# Design review: a minibinder against ribosomal protein uL22

The binder covers a surface of bacterial large ribosomal subunit protein uL22 where an exposed strand runs beside a helix, with a patch of nonpolar and basic side chains on its other flank. The starting design, 74 residues long, pairs its first strand with that target strand, lays its sheet against the helix, and rests its first helix on the patch.

Target sequence: MEVKAQLRYARITARKMRLVAGLCKGMPVEKASYQLRFSPKRGAKVMSGLLDSAVSNAKEKGGIDVDNLYVKNILVDTGPMLKRFIPRSQGRATPVLKRMCHVTMILDEAK

Starting binder: SEEEEERELMMRLLDIGEEMGFKLVVVIELDGKLEILAYWKGKPLKVKIPLSLPAEEIIERPKKAMEEFIRENQ

The predicted pose of the binder on its target:
């Protein structure tokens, strides 16, 4: 049985988040959680939070052996772009574009 | 559209959280439930949000939780 969770509006580029996904894709949730918790990468914190929520949700649903869950897939999509302004001298403002991503995590029971 | 309204609400919440010193403010969706996840000085805060709330409460509930979290962790 698959468990699906989505994280949205992460202020991290999709490219950088896909590197974080590589730390856990295909791994048992216990090992994935360990790798994410000890990664210095910025996206690892939010990915760890997503994993924790997905596992907790699986426990609430019942009928799923959480000790047998693994990360089946992680899909990372580009999200909306934020346009922000940095104040400059003489009333000028410099536009800054802030990229975001959305992450879909799919857990499944190992056979 | 409903999706555009949600996006604007989330952008407002991100701005509010950043002004308070929270980092990595994100929305988690699972089985029709919403959670706001944010970090303050490396510590996680999760706030569950009922989907039935009006837009102002969707902003105010996480904002209040963030204010309380800062007070408790100073």
């Amino acid at each position: 049985m698959e468990v699906k969770a989505q994280l949205r509006y992460a202020r991290i580029t999709a490219r950088k988040m896909r590197l974080v996904a590589g730390l856990c894709k295909g791994m048992p949730v216990e090992k994935a959680s360990y790798q994410l918790r000890f990664s210095p990468k910025r996206g690892a914190k939010v990915m760890s939070g997503l994993l924790d929520s997905a596992v907790s949700n699986a426990k609430e649903k019942g009928g799923i052996d959480v000790d047998n869950l693994y990360v089946k897939n992680i899909l990372v999509d580009t999200g909306p772009m934020l346009k922000r302004f940095i104040p400059r001298s003489q009333g000028r403002a410099t536009p800054v574009l802030k990229r975001m991503c959305h992450v879909t995590m799919i857990l499944d029971e190992a056979k | 559209s409903e999706e555009e309204e949600e996006r604007e609400l989330m952008m407002r919440l991100l701005d509010i959280g950043e002004e308070m010193g929270f980092k990595l403010v994100v929305v988690i969706e699972l089985d029709g439930k919403l959670e706001i996840l944010a970090y303050w000085k490396g510590k996680p805060l999760k706030v569950k949000i009922p989907l039935s709330l009006p837009a102002e409460e969707i902003i105010e509930r996480p904002k209040k939780a963030m204010e309380e979290f800062i007070r408790e962790n100073q």

All structures and outcomes here are computed predictions, untested by experiment. Each trial applies a few swaps to the parent, the best design up to that point.

## Trial 1: E29P/K46D

Binder Glu29 pairs its backbone with target Gln6 and forms a salt bridge with Arg8, while binder Lys46 hydrogen-bonds to target Gly49 and Ser53. The modelled interface deteriorates sharply, and no reliable binding arrangement emerges. Proline lacks the amide hydrogen used in strand pairing, and aspartate may be too short to reach the helix, so either could be responsible.

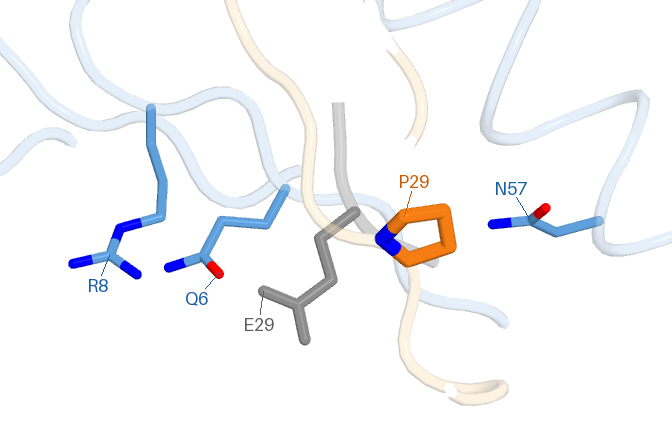
E29P beside target Gln6, Arg8 and Asn57, with the old side chain gray, the new one orange and target residues blue. In every panel, a dashed line is a polar contact in that particular model; the text follows the consensus of the predictions, so the two can differ.

## Trial 2: L14F/I28V

Binder Leu14 grazes target Tyr9 and Met100, and binder Ile28 rests on target Leu50 and Ser53. The variant is far inferior by the score. Phe14 reaches target Tyr9 and Arg11, but Val28 keeps only target Leu50, and binder positions 24, 26 and 27 each lose some packing. That loosening around the paired strand may outweigh the ring's gains.

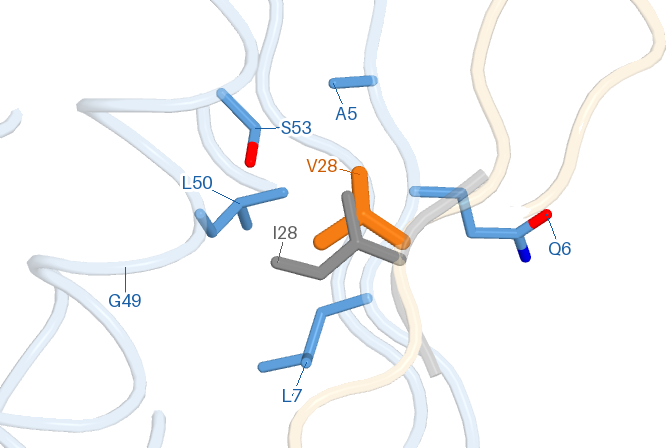
I28V near target Leu7, Leu50 and Ser53.

## Trial 3: R7E/M10L/I70K

Binder Arg7 lies against target Tyr9 and Pro80, binder Met10 shares that tyrosine, and binder Ile70 has no lasting contact. The swaps are predicted to strengthen binding, and all three carry forward. Glu7 and Leu10 both stay on target Tyr9, although the sheet loses some polar contacts. Removing arginine near a basic surface may help, but the contacts offer no clear explanation.

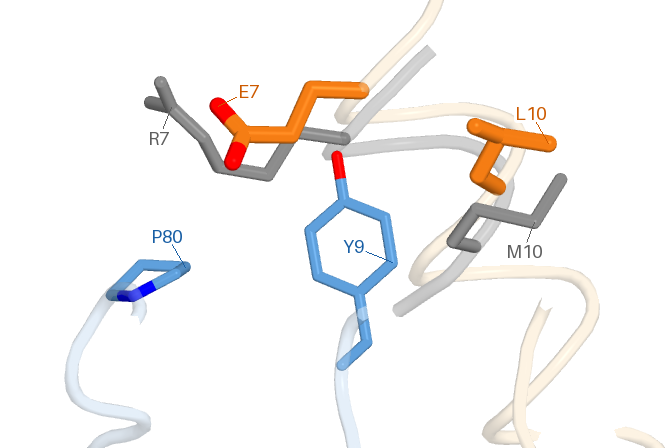
R7E and M10L beside target Tyr9 and Pro80.

## Trial 4: E7F/L24Q

Binder Glu7 touches target Tyr9, and the binder's loop residue Leu24 leans on target Lys45 and Val46. The result is about level with the parent, which stays. Phe7 extends to target Pro80 and Leu82, and Gln24 adds a hydrogen bond to the backbone of target Arg42. Packing lost at binder Leu10 and Ile28 may cancel these gains.

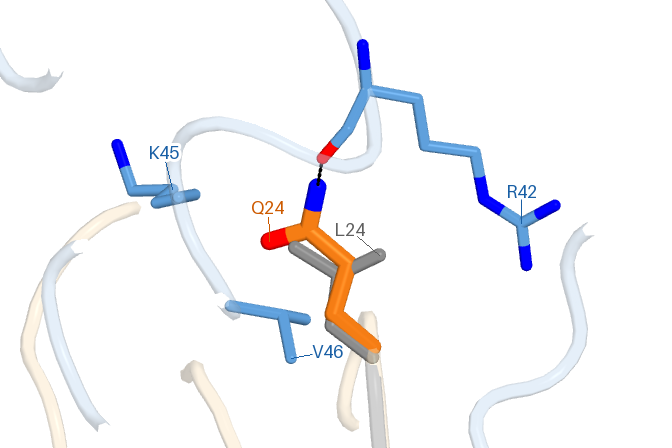
L24Q near target Arg42, Lys45 and Val46.

## Trial 5: I28L/D31E/Y39V

These binder residues line the target helix: Ile28 meets Leu50 and Ser53, Asp31 bonds to Asn57 and Lys61, and Tyr39 holds Lys45. Predicted binding weakens greatly, and the binder cannot be placed with confidence. Reshaping side chains all along the helix probably spoils the fit, though no single swap can be blamed.

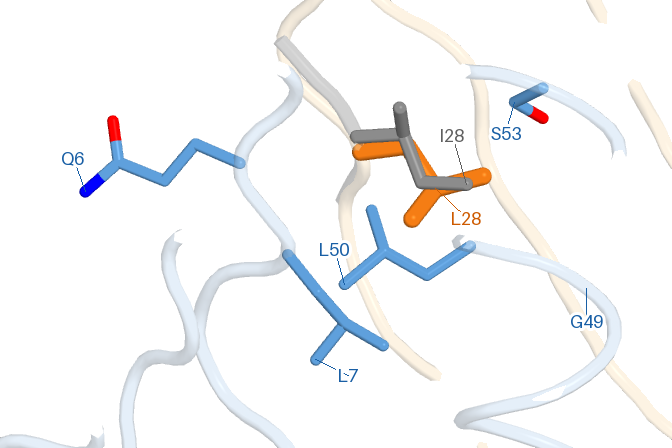
I28L among target Leu7, Gly49, Leu50 and Ser53.

## Trial 6: M11Y/E29I/L30Q

Binder Met11 nestles among target Tyr9, Leu82 and Met100. On the binder's strand, Glu29 engages target Gln6 and Arg8, and Leu30 covers target Ala5, Ser53 and Asn57. By the score this combination is much inferior, and its docking is uncertain. Tyrosine may crowd the patch, isoleucine cannot form the salt bridge, and glutamine makes a packing position polar.

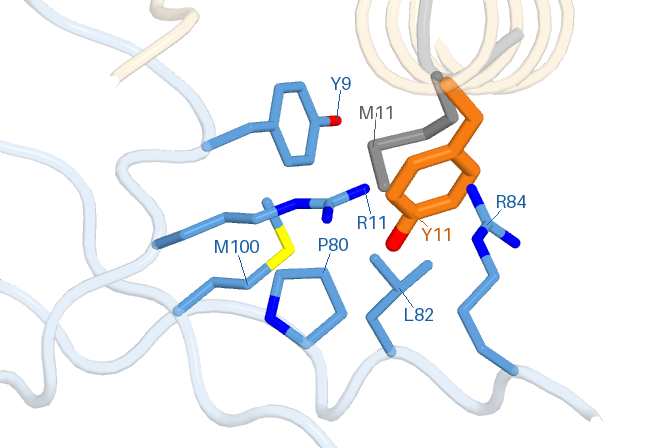
M11Y facing target Tyr9, Leu82 and Met100.

## Trial 7: M11K/K46A

Binder Met11 sits on the same nonpolar patch, and binder Lys46 hydrogen-bonds to target Ser53. The modelled interface deteriorates badly. Lys11 retains target Tyr9 but loses Leu82 and Met100, while Ala46 makes no consistent contact. Both the charge on an oily patch and the missing hydrogen bond are plausible costs.

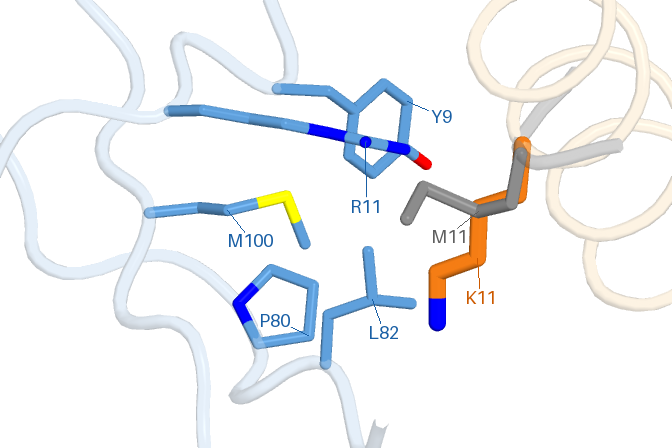
M11K beside target Tyr9, Leu82 and Met100.

## Trial 8: E35W/K46R

Binder Glu35 has no stable partner in the parent, whereas binder Lys46 bonds to target Ser53. The modelled interface improves, making this the new parent. Arg46 keeps that bond, and Trp35 still has no regular target contact. Elsewhere, binder Glu7 gains a hydrogen bond to target Tyr9. Arginine's longer reach and extra donors may suit the helix, but its effect is not separated from tryptophan's.

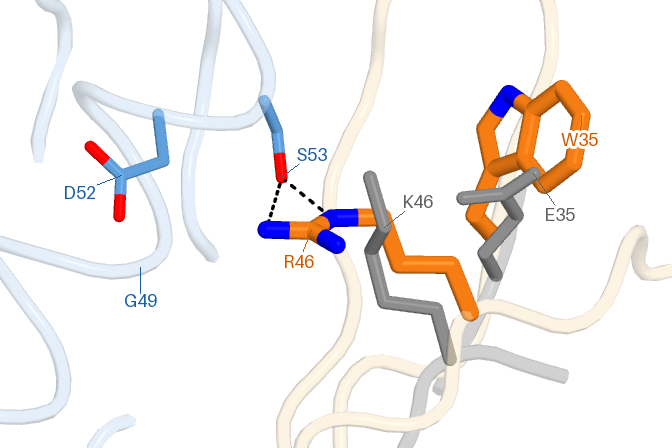
K46R and E35W with target Gly49, Asp52 and Ser53.

## Trial 9: E6R/L24D/V25Q

Binder Glu6 and Val25 only brush target Arg8 and Tyr9, respectively, and binder Leu24 rests on target Lys45. Predicted binding is essentially unchanged, so the parent stands. Arg6 finds no lasting partner, and Asp24 and Gln25 make only glancing contacts. These peripheral positions appear tolerant of polar swaps.

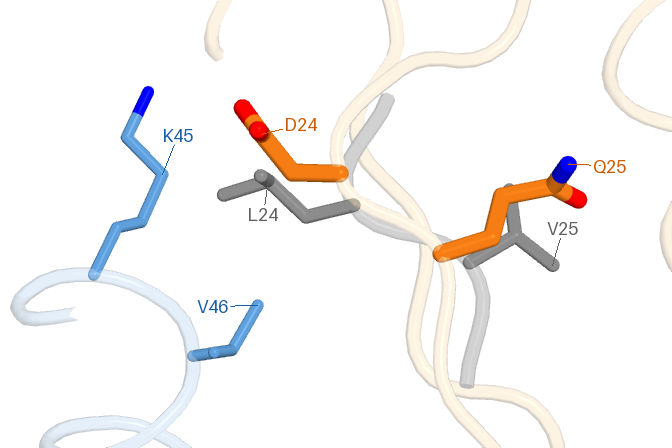
L24D and V25Q near target Lys45 and Val46.

## Trial 10: L24I/I28V/E29Y

In the parent, Leu24 touches target Lys45, Ile28 touches target Leu50, and Glu29 holds target Gln6 and Arg8. The swaps are predicted to weaken binding severely. The binder shifts: Tyr29 pairs its backbone with target Arg8 instead of Gln6, and Val28 moves to target Leu7 and Ala10. Binder Met11 loses target Tyr9 and Met100. Glutamate's salt bridge may help keep the strands in register.

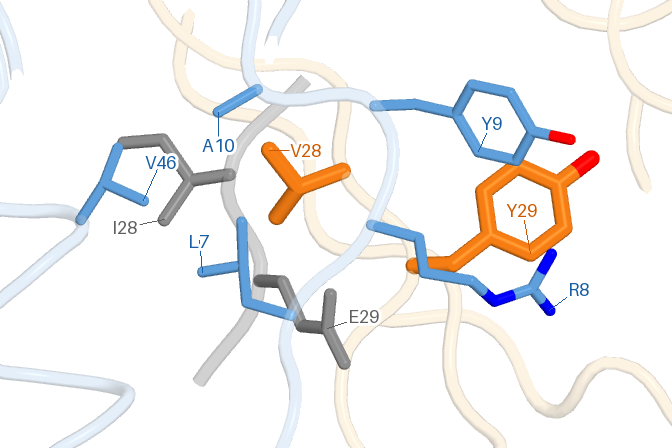
I28V and E29Y along target Leu7 to Ala10, with the old binder laid onto the new pose.

## Trial 11: L24D/V27I/Y39F

Binder Leu24 and Tyr39 both contact target Lys45, while binder Val27 pairs with the backbone of target Arg8 and touches Tyr9. The score scarcely moves, and the swaps are not kept. Ile27 preserves the pairing and Phe39 stays on the lysine, which Asp24 merely skims. The two conservative swaps seem to preserve what matters.

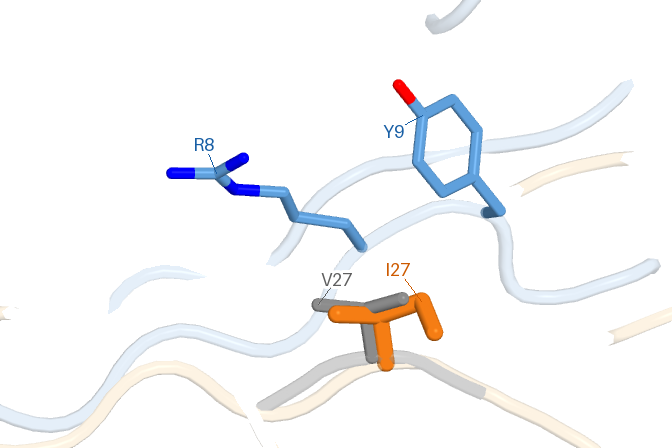
V27I beside target Arg8 and Tyr9.

## Trial 12: E7W/V26I/G42E

Binder Glu7 bonds to target Tyr9, binder Val26 fits against target Leu7, Ala10 and Val46, and binder Gly42 just reaches target Lys45. A steep deterioration of the modelled interface follows, leaving no dependable placement. Isoleucine may overfill the space between strand and helix, although the bulky tryptophan or loss of a flexible loop glycine could also matter.

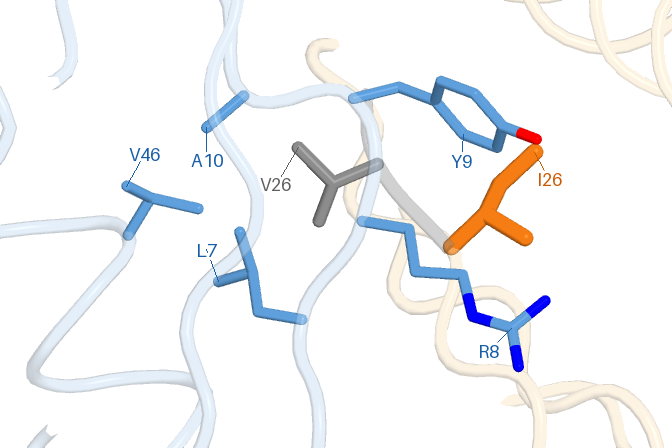
V26I among target Leu7, Ala10 and Val46, with the variant laid onto the parent's pose.

## Trial 13: L24D/V25Q/V26G

Binder Leu24 lies on target Lys45, binder Val25 grazes target Tyr9, and binder Val26 meets target Leu7, Ala10 and Val46. This variant is superior by the score and becomes the parent. Asp24 stays on the lysine, while Gln25 and Gly26 touch the target only lightly. Binder Ile28 and Leu37 gain packing on target Ser53 and Val46, respectively, and binder Glu6 forms a salt bridge with target Arg8.

L24D/V25Q makes little difference alongside E6R in trial 9, so glycine is the likeliest contributor, though it is not tested alone. Removing the side chain may let the sheet settle closer.

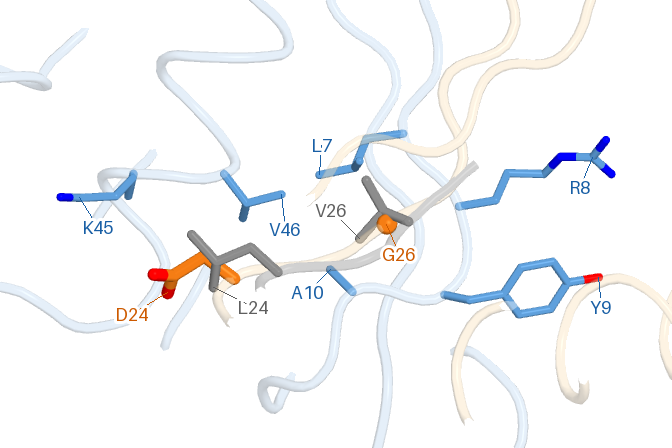
V26G and L24D near target Leu7, Ala10, Lys45 and Val46.

## Trial 14: E7L/L30T/L37H

Binder Glu7 hydrogen-bonds to target Tyr9. In the binder's sheet, Leu30 covers target Ala5, Ser53 and Asn57, and Leu37 covers target Val46 and Gly49. Binding is predicted to weaken substantially. Thr30 keeps the same neighbours, but Leu7 cannot make the hydrogen bond, and His37 loses target Val46. Binder Leu14 and Val27 also come off target Tyr9. The more polar sheet probably suits the helix less well.

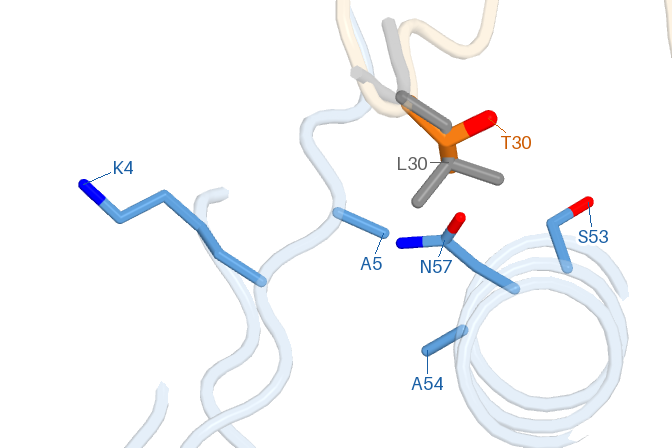
L30T beside target Ala5, Ser53 and Asn57.

## Trial 15: G26Q/V27Y/Y39A

Binder Gly26 lightly meets the target strand, binder Val27 pairs with target Arg8, and binder Tyr39 bonds to the backbone of target Lys45 and Gly49. The modelled interface deteriorates markedly. Gln26 reaches target Leu7 and Tyr27 retains the pairing, but Ala39 loses hold of the helix. That loss and renewed bulk at position 26 are both likely costs.

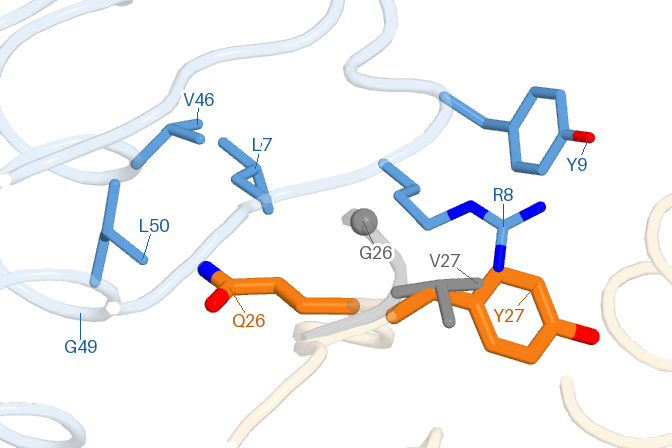
V27Y and G26Q near target Leu7, Arg8, Tyr9 and Val46.

## Trial 16: E7F/L14Y/G26I

Binder Glu7 and Leu14 both contact target Tyr9, while binder Gly26 skims the target strand and Val46. The variant is inferior by the score. Phe7 adds target Pro80 and Met100, Tyr14 bonds to the backbone of target Arg8, and Ile26 presses on target Leu7, Val46 and Gly49. Yet binder Ile28 and Leu37 lose the packing gained in trial 13, suggesting that isoleucine props the sheet away.

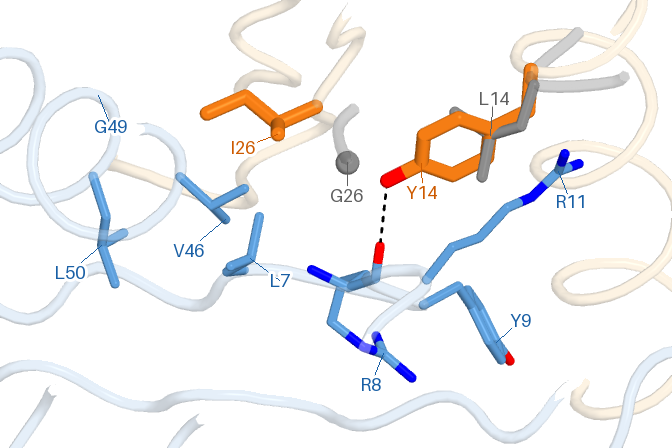
G26I and L14Y with target Leu7, Arg8, Tyr9 and Val46.

## Trial 17: E7Y/I28V/G42F

Binder Glu7 bonds to target Tyr9, binder Ile28 sits on target Leu50 and Ser53, and binder Gly42 brushes target Lys45. Predicted binding holds steady, and the parent is retained. Tyr7 covers target Tyr9 and Pro80, Val28 keeps only target Leu50, and Phe42 remains marginal. Valine is tolerated here, so I28V alone may not explain trials 2 and 10.

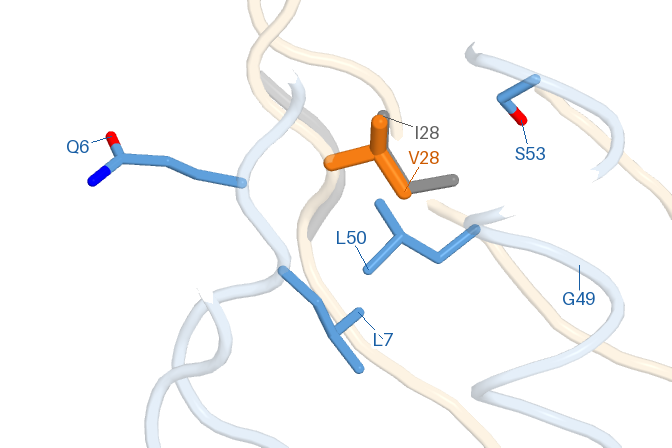
I28V facing target Leu7, Leu50 and Ser53.

## The resulting design: R7E/M10L/L24D/V25Q/V26G/E35W/K46R/I70K

The best design comes from trial 13 and includes the swaps from trials 3 and 8. It is far superior to the start by the score, and its interface is predicted with confidence.

Final binder: SEEEEEEELLMRLLDIGEEMGFKDQGVIELDGKLWILAYWKGKPLRVKIPLSLPAEEIIERPKKAMEEFKRENQ

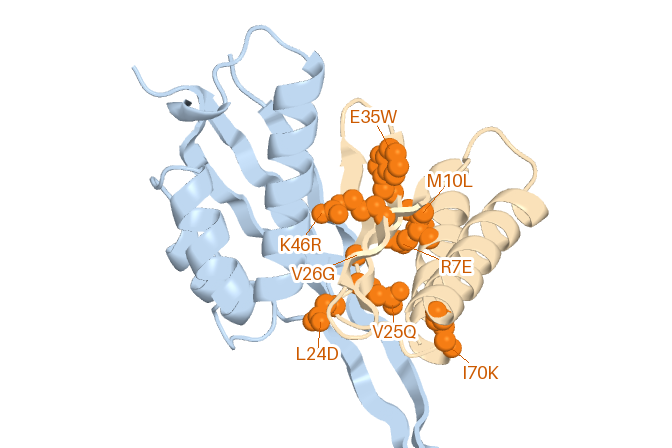
The final complex, with the target pale blue, the binder pale orange and side chains that differ from the start as orange spheres.

## What this target wants

The predictions favor a strand whose positions 27 and 29 pair with the backbone of target Arg8 and Gln6, with Glu29 also bridging to the arginine's side chain. They favor glycine at binder position 26 and accept polar residues at 24 and 25.

Against the target helix, the preferred binder offers aliphatic side chains at 28, 30 and 37, an aromatic ring at 39, Asp31 for target Asn57 and Lys61, and a long hydrogen-bond donor at 46. On the other flank, binder Met11 covers target Tyr9, Leu82 and Met100, with leucines at 10 and 14 also on the tyrosine. Binder Glu6, Asp15 and Glu18 meet the surrounding basic residues, and position 7 tolerates glutamate, phenylalanine or tyrosine.

The predictions argue against replacing binder Glu29 or Met11, adding bulk at 26, cutting back 39 or 46, and making 30 or 37 polar. Each of these cautions is inferred from swaps made in combination.